# Side-chain swaps in a nanobody against a cowpea protein

The target was a bifunctional inhibitor/plant lipid transfer protein/seed storage helical domain-containing protein from cowpea, Vigna unguiculata.

Target sequence: MSAGEEIMTPPFSVCDPIFEYFPNCLEFLVGDPKISMPSAKCCEHMMLLNTLANYGVGPKAICWCIEIMVKGMQPPLVPSRIQDLPRMCYITLSFPISDSMDCSK

Starting nanobody, numbered straight along the chain: QVQLVESGGGLVQAGDSLRLSCAASGLTLSDYYSGWFRQAPGREREFVASIFPSGITSYGTDSVKGRFAISRDNAKNTMYLQMNSLKPEDTAVYYCAAGKRYSPRRTYTYWGQGTQVTVSS

All structures and binding effects here were computed, and none was measured at the bench.

1. It would seem that R106S left predicted affinity for the target higher. Arg106, in the nanobody's CDR3, had no lasting contact with the target, and neither did the serine that replaced it. Removing a long, charged side chain may have changed how the loop sat, but the contacts offered no explanation. This design became the parent, the base for further swaps.

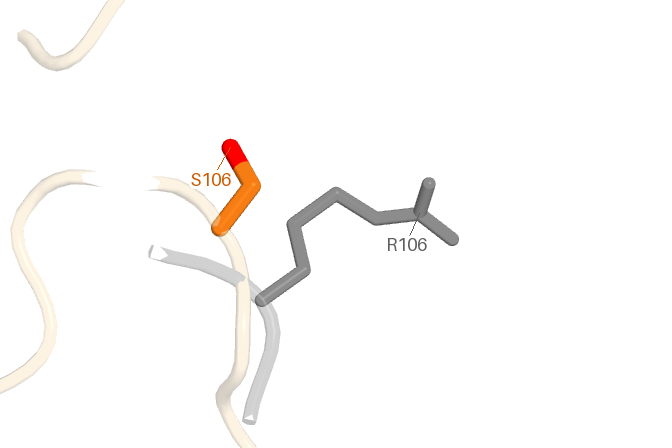
R106S is shown with no target residue near enough to draw, in the close-up colours of gray for the old side chain, orange for the new and blue for the target. In every panel, a dashed line is a polar contact in that particular model; the text counts only contacts that most of the models share.

2. Predicted affinity after I56G stood far below that of the parent. Ile56, in CDR2, had nestled against the target's Leu26, Val30 and Met73, a greasy patch well suited to a branched hydrocarbon. With glycine there, the nanobody could not be reliably placed on the target. Glycine probably left the patch uncovered and may also have loosened the loop. Ile56 stayed.

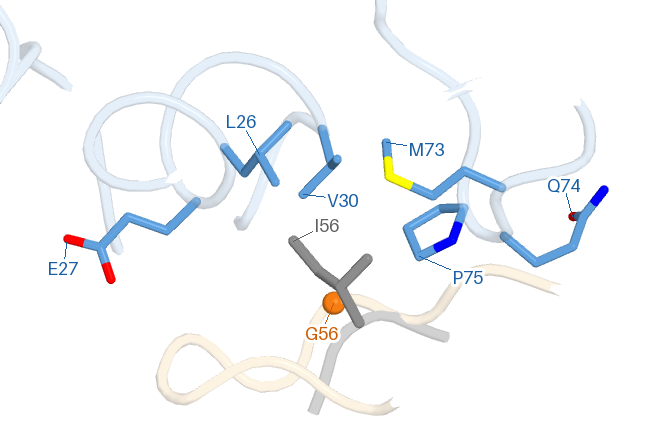
I56G is shown with target residues including Leu26, Val30 and Met73.

3. It seemed that G99N, placed in the parent, was favorable to predicted binding. Neither residue at this CDR3 position held a contact with the target. Elsewhere, the nanobody's Phe52 reached the target's Met73 and its Pro104 reached Ile68, while its Ser58 lost a hydrogen bond to the backbone of Met69. Replacing a flexible glycine may have settled the loop into a closer hydrophobic fit. The swap was carried forward.

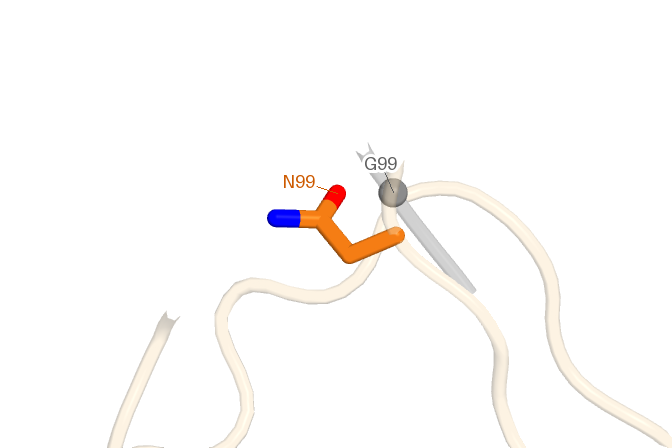
G99N is shown with no target residue in drawing range.

4. Grafting Y102L onto the parent greatly loosened its modelled grip on the target. Tyr102, in CDR3, had rested against the target's helical residues Phe19 and Met69. Leucine still touched both, although the nanobody's Phe52 lost Met73. Touching the same neighbours was apparently not enough: a broad aromatic ring probably fitted against a phenyl ring and a methionine in a way the smaller leucine could not. The tyrosine was kept.

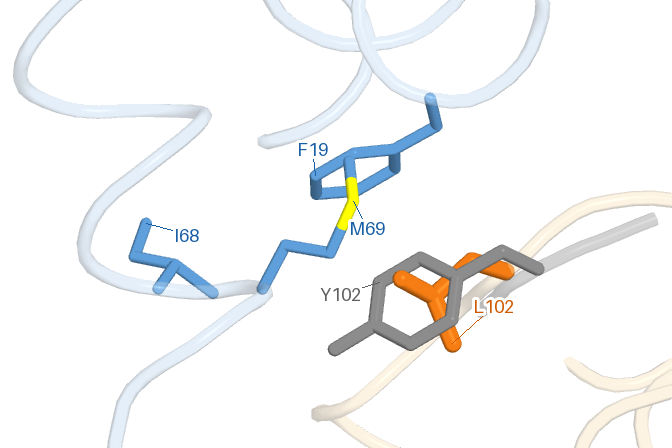
Y102L is shown beside the target's Phe19, Ile68 and Met69.

5. So here was the deal with P104I: it was predicted to bind about the same. Pro104, in CDR3, had lain against the target's Phe12, Phe19 and Ile68, and isoleucine gave up Phe19. The nanobody's Ser58 regained its bond to Met69, and its Arg105 met Ser13 and formed a salt bridge with Asp16. Meanwhile, its Phe52 lost Met73 and its Tyr59 lost Gln74. Gains and losses may have cancelled, and the parent stood.

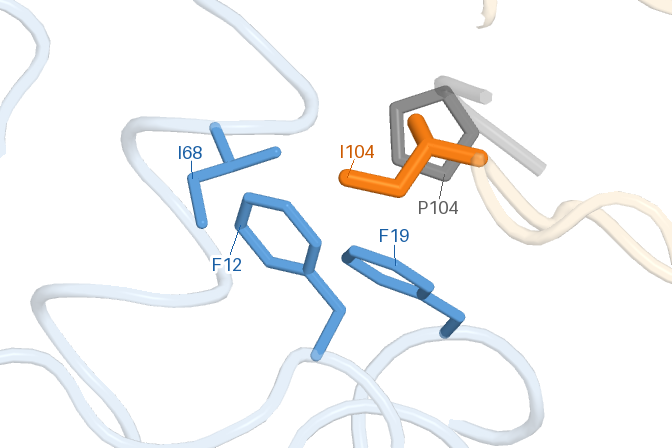
P104I is shown with the target's Phe12, Phe19 and Ile68.

6. The P104M design, modelled in complex with the target, was seemingly no different as a binder. Methionine held the target's Phe19 and Ile68 but let go of Phe12. The nanobody's Ser58, Arg101 and Arg105 picked up Met69, Glu20 and Ser13, respectively. Its Phe52 lost Met73, its Tyr59 slipped off Gln74, and its Thr57 lost a hydrogen bond to the Gln74 backbone. The site seemed to accept different nonpolar shapes, and proline remained.

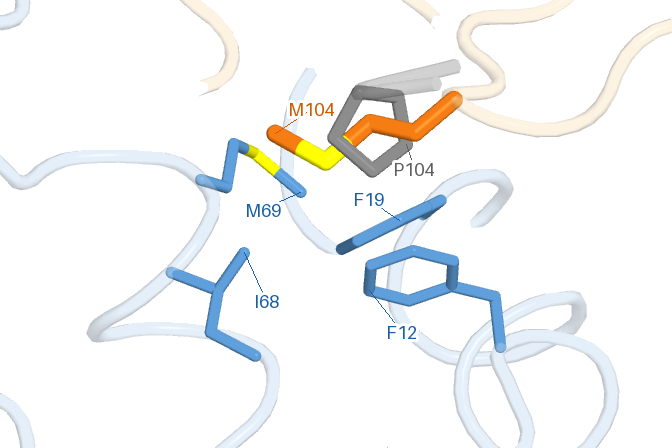
P104M is shown among the target's Phe12, Phe19, Ile68 and Met69.

7. It would seem that Y33A/R105N left predicted affinity far lower. Tyr33, in CDR1, had only grazed the target's Pro23, while Arg105, in CDR3, had leaned on Phe12. With both replaced, no dependable binding arrangement emerged. The tyrosine ring might have braced the neighbouring loops, or the arginine's contact might have mattered, but this pair could not separate the two. Neither swap was kept.

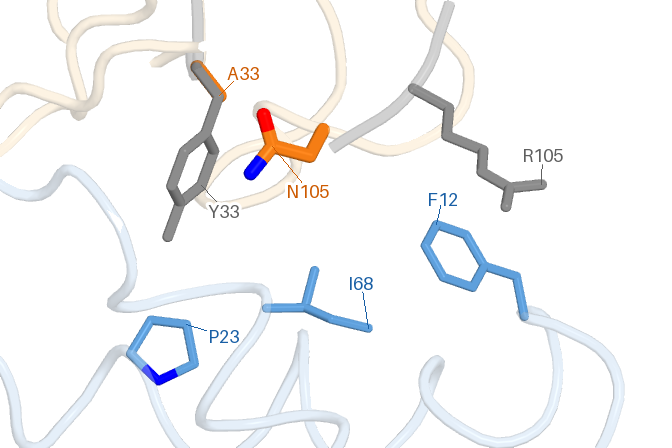
Y33A/R105N is laid onto the parent's pose, with the target's Phe12, Pro23 and Ile68.

8. Predicted affinity after S58K/R105S stood above that of the parent. Ser58, in CDR2, had merely brushed the target's Met69 and Lys71 to Met73. Lysine lay along Gly72 and hydrogen-bonded to the backbone of Ile68 and Met69. Those residues sit near the end of a helix, where exposed carbonyl oxygens suit a positively charged amine. Ser105 gave up the arginine's contact with Phe12. The lysine's bonds were a plausible source of the gain, though neither swap was tested alone. Both entered the parent.

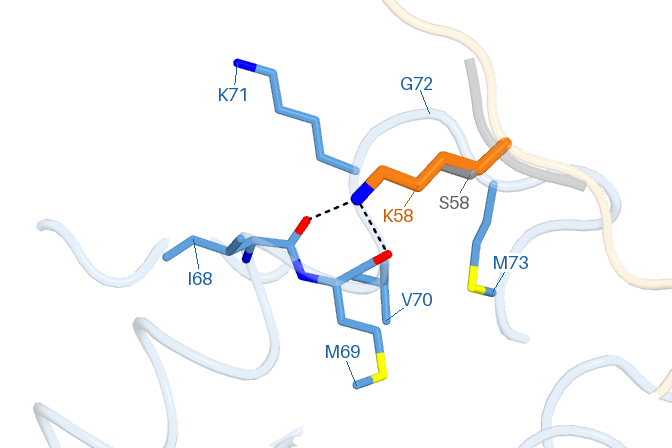
S58K is shown along the target's stretch from Ile68 to Met73.

9. It seemed that P104L, placed in this new parent, was inconsequential for predicted binding. Leucine stayed against the target's Phe12 and Phe19 but lost the proline's contact with Ile68. Like isoleucine and methionine, it covered part of the hydrophobic cluster, and that appeared to be sufficient. Proline was retained.

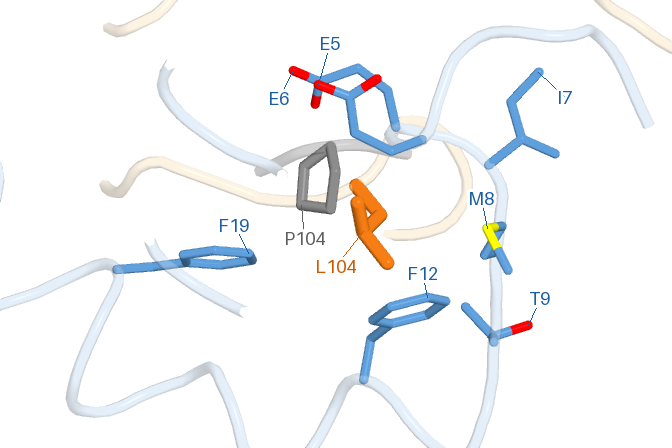
P104L is shown with the target's Phe12, Phe19 and the stretch from Glu5 to Thr9.

10. Grafting F52S/Y59T onto the parent loosened its modelled grip. Both positions lie in CDR2. Phe52 had covered the target's Leu26, Met69 and Met73, and the small, polar serine held none of them. Thr59 preserved the backbone-to-backbone hydrogen bond with the target's Gly72, which needs no particular side chain, but lost the tyrosine's contact with Gln74. Either loss could have contributed, and the pair was dropped.

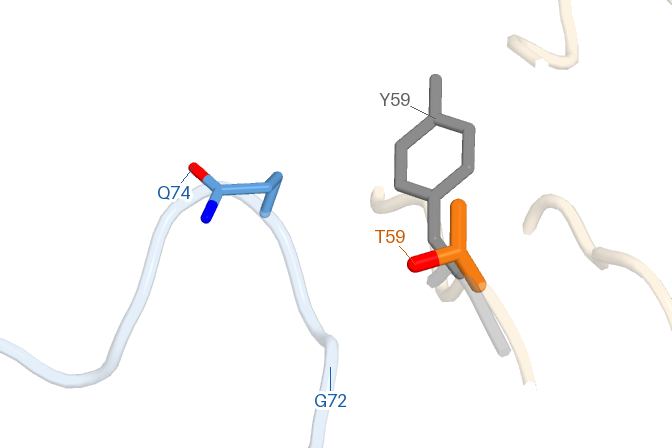
Y59T is shown next to the target's Gly72 and Gln74.

11. Here was the deal with F52S alone: it was predicted to bind worse than the parent. Serine again made no lasting contact where the phenyl ring had bridged the target's Leu26, Met69 and Met73. This swap was therefore enough to cause a decline without Y59T, most likely because it left nonpolar surface unfilled. Phe52 stayed.

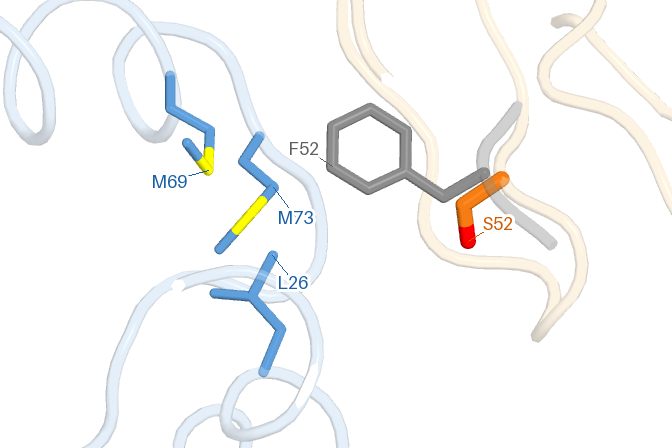
F52S is shown facing the target's Leu26, Met69 and Met73.

12. The Y59T/Y108N design, modelled with the target, was seemingly a weaker binder. Thr59 again kept the backbone bond to the target's Gly72 and lost Gln74, and the nanobody's Thr57 also lost a hydrogen bond to the Gln74 backbone. Position 108, in CDR3, had no regular target contact as either residue. The cost could have come from the poorer hold on Gln74 or from lost support within the nanobody. The parent was unchanged.

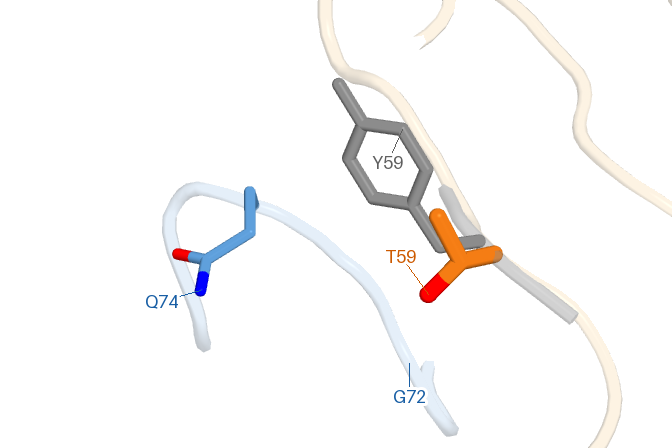
Y59T is shown with the target's loop residues Gly72 and Gln74.

13. It would seem that P104L/T107S left predicted affinity where it was. Leucine now reached only the target's Phe12, whereas proline had also met Phe19 and Ile68. Position 107, further along CDR3, stayed clear of the target as threonine or serine. Even this reduced coverage at position 104 carried no evident cost, but neither swap was adopted.

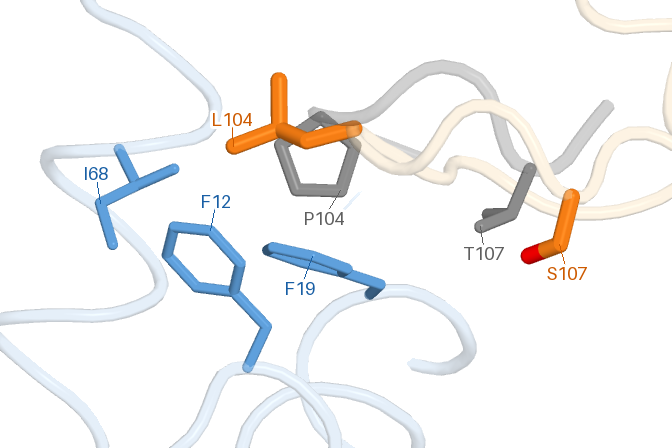
P104L/T107S is shown with the target's Phe12, Phe19 and Ile68.

14. Predicted affinity after S103M stood level with that of the parent. Although Ser103 sat in CDR3 between the contacting residues Tyr102 and Pro104, it did not engage the target, and the longer methionine did not either. The side chain probably pointed away from the interface, where extra hydrophobic bulk had little to offer. Serine remained.

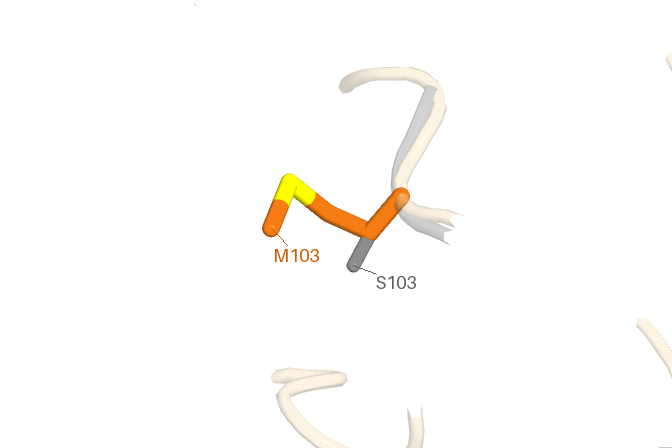
S103M is shown with no target residue close enough to appear.

15. It seemed that Y59T/T107S, placed in the parent, made no real difference to predicted binding. Thr59 only skimmed the target's Gly72, without the tyrosine's backbone bond or its contact with Gln74, and position 107 again made no contact. Tyr59 thus looked replaceable here. That cast suspicion on Y108N in design 12, although neither it nor Y59T was tried alone. The parent stood.

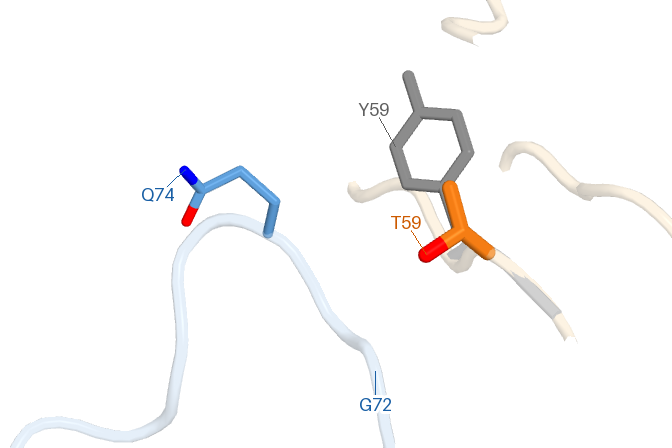
Y59T is shown alongside the target's Gly72 and Gln74.

16. Grafting Y33A/Y102R onto the parent sharply weakened its modelled hold. Ala33 lost the tyrosine's light touch on the target's Pro23, and Arg102 kept neither Phe19 nor Met69. The nanobody shifted position, and its Pro104 came away from Phe12, Phe19 and Ile68. A charged side chain was probably a poor match for this nonpolar surface, but Y33A had also been present in the steep decline of design 7, so the blame could not be assigned. Both swaps were discarded.

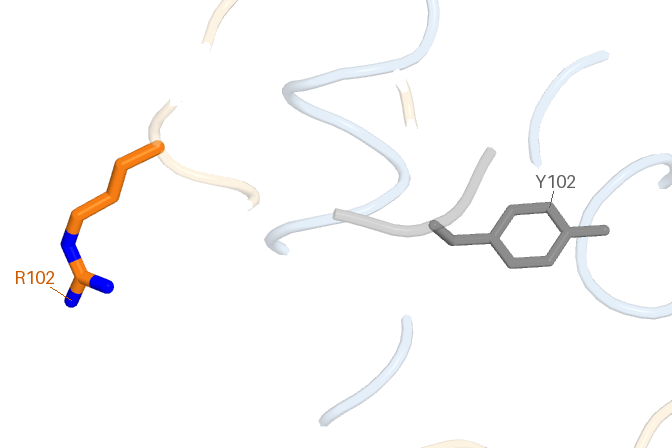
Y102R is shown with the parent laid onto the new pose and no target residue near enough to draw.

17. The deal with F52L was that it was predicted to bind worse. Leucine made only glancing contact with the target's Leu26 and missed Met69 and Met73. Taken with the serine result, this suggested that being hydrophobic was not enough at position 52, and that the reach and flat face of the ring mattered too. Phenylalanine was kept.

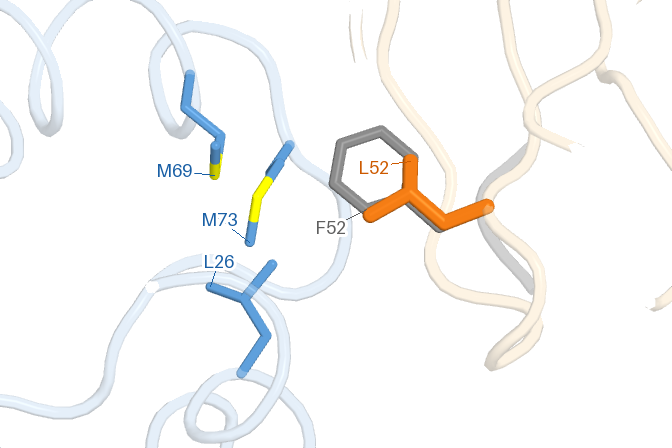
F52L is shown with the target's Leu26, Met69 and Met73.

18. The I56L/Y102L design, modelled in complex, was seemingly a far weaker binder. Leu56 held the target's Leu26 and Met73 but missed Val30. Leu102 still touched Phe19 and Met69, while the nanobody's Pro104 lost Ile68. Y102L alone had caused a large predicted drop in an earlier parent, so it may have accounted for this one, leaving the effect of I56L uncertain. Neither was carried forward.

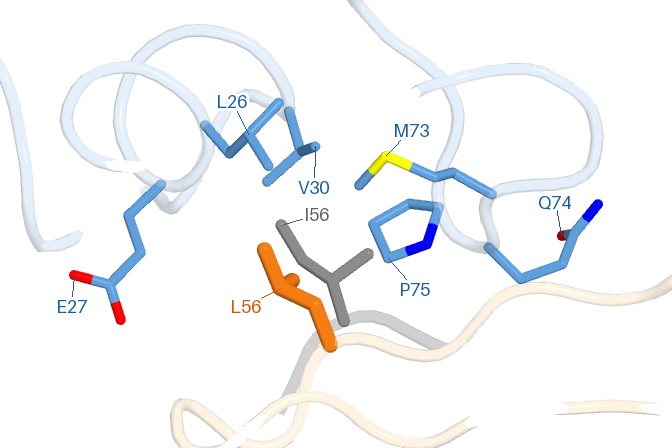
I56L is shown with target residues including Leu26, Val30 and Met73.

The best overall was design 8, which combined S58K/G99N/R105S/R106S. It was predicted to bind far better than the starting nanobody, with a confidently modelled interface.

Final sequence: QVQLVESGGGLVQAGDSLRLSCAASGLTLSDYYSGWFRQAPGREREFVASIFPSGITKYGTDSVKGRFAISRDNAKNTMYLQMNSLKPEDTAVYYCAANKRYSPSSTYTYWGQGTQVTVSS

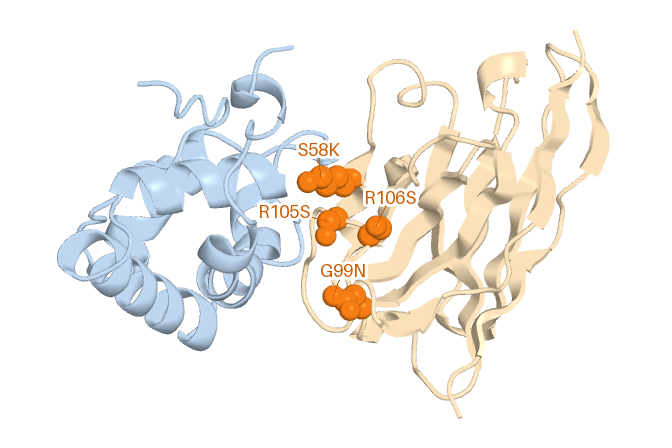
The whole final complex is shown with the target in pale blue, the nanobody in pale orange and the side chains that differ from the start as orange spheres.

Against this target, the predictions favored covering the nonpolar faces of its helices with well-fitted side chains. That meant isoleucine at nanobody position 56 against Leu26, Val30 and Met73, phenylalanine at 52 across Leu26, Met69 and Met73, and tyrosine at 102 against Phe19 and Met69. Position 104, facing Phe12, Phe19 and Ile68, was more forgiving, with proline, isoleucine, methionine and leucine faring alike.

Around that core, the favored design used polar contacts. Its Lys58 bonded to the backbone of the target's Ile68 and Met69, and its Thr57 and Tyr59 paired backbone to backbone with Gln74 and Gly72. Its Arg101 formed a salt bridge with Glu20 and its Ser54 rested on Glu27, though positions 54, 57 and 101 were never varied. Away from direct contact, the predictions preferred asparagine at 99 and serine at 106, and Ser105 was acceptable alongside Lys58.

The predictions argued against stripping the side chain from position 56 or trading the rings at 52 and 102 for smaller groups, even leucine. They also suggested caution with Tyr33 and Tyr108, which had little or no target contact but were replaced only in paired swaps that lowered predicted binding.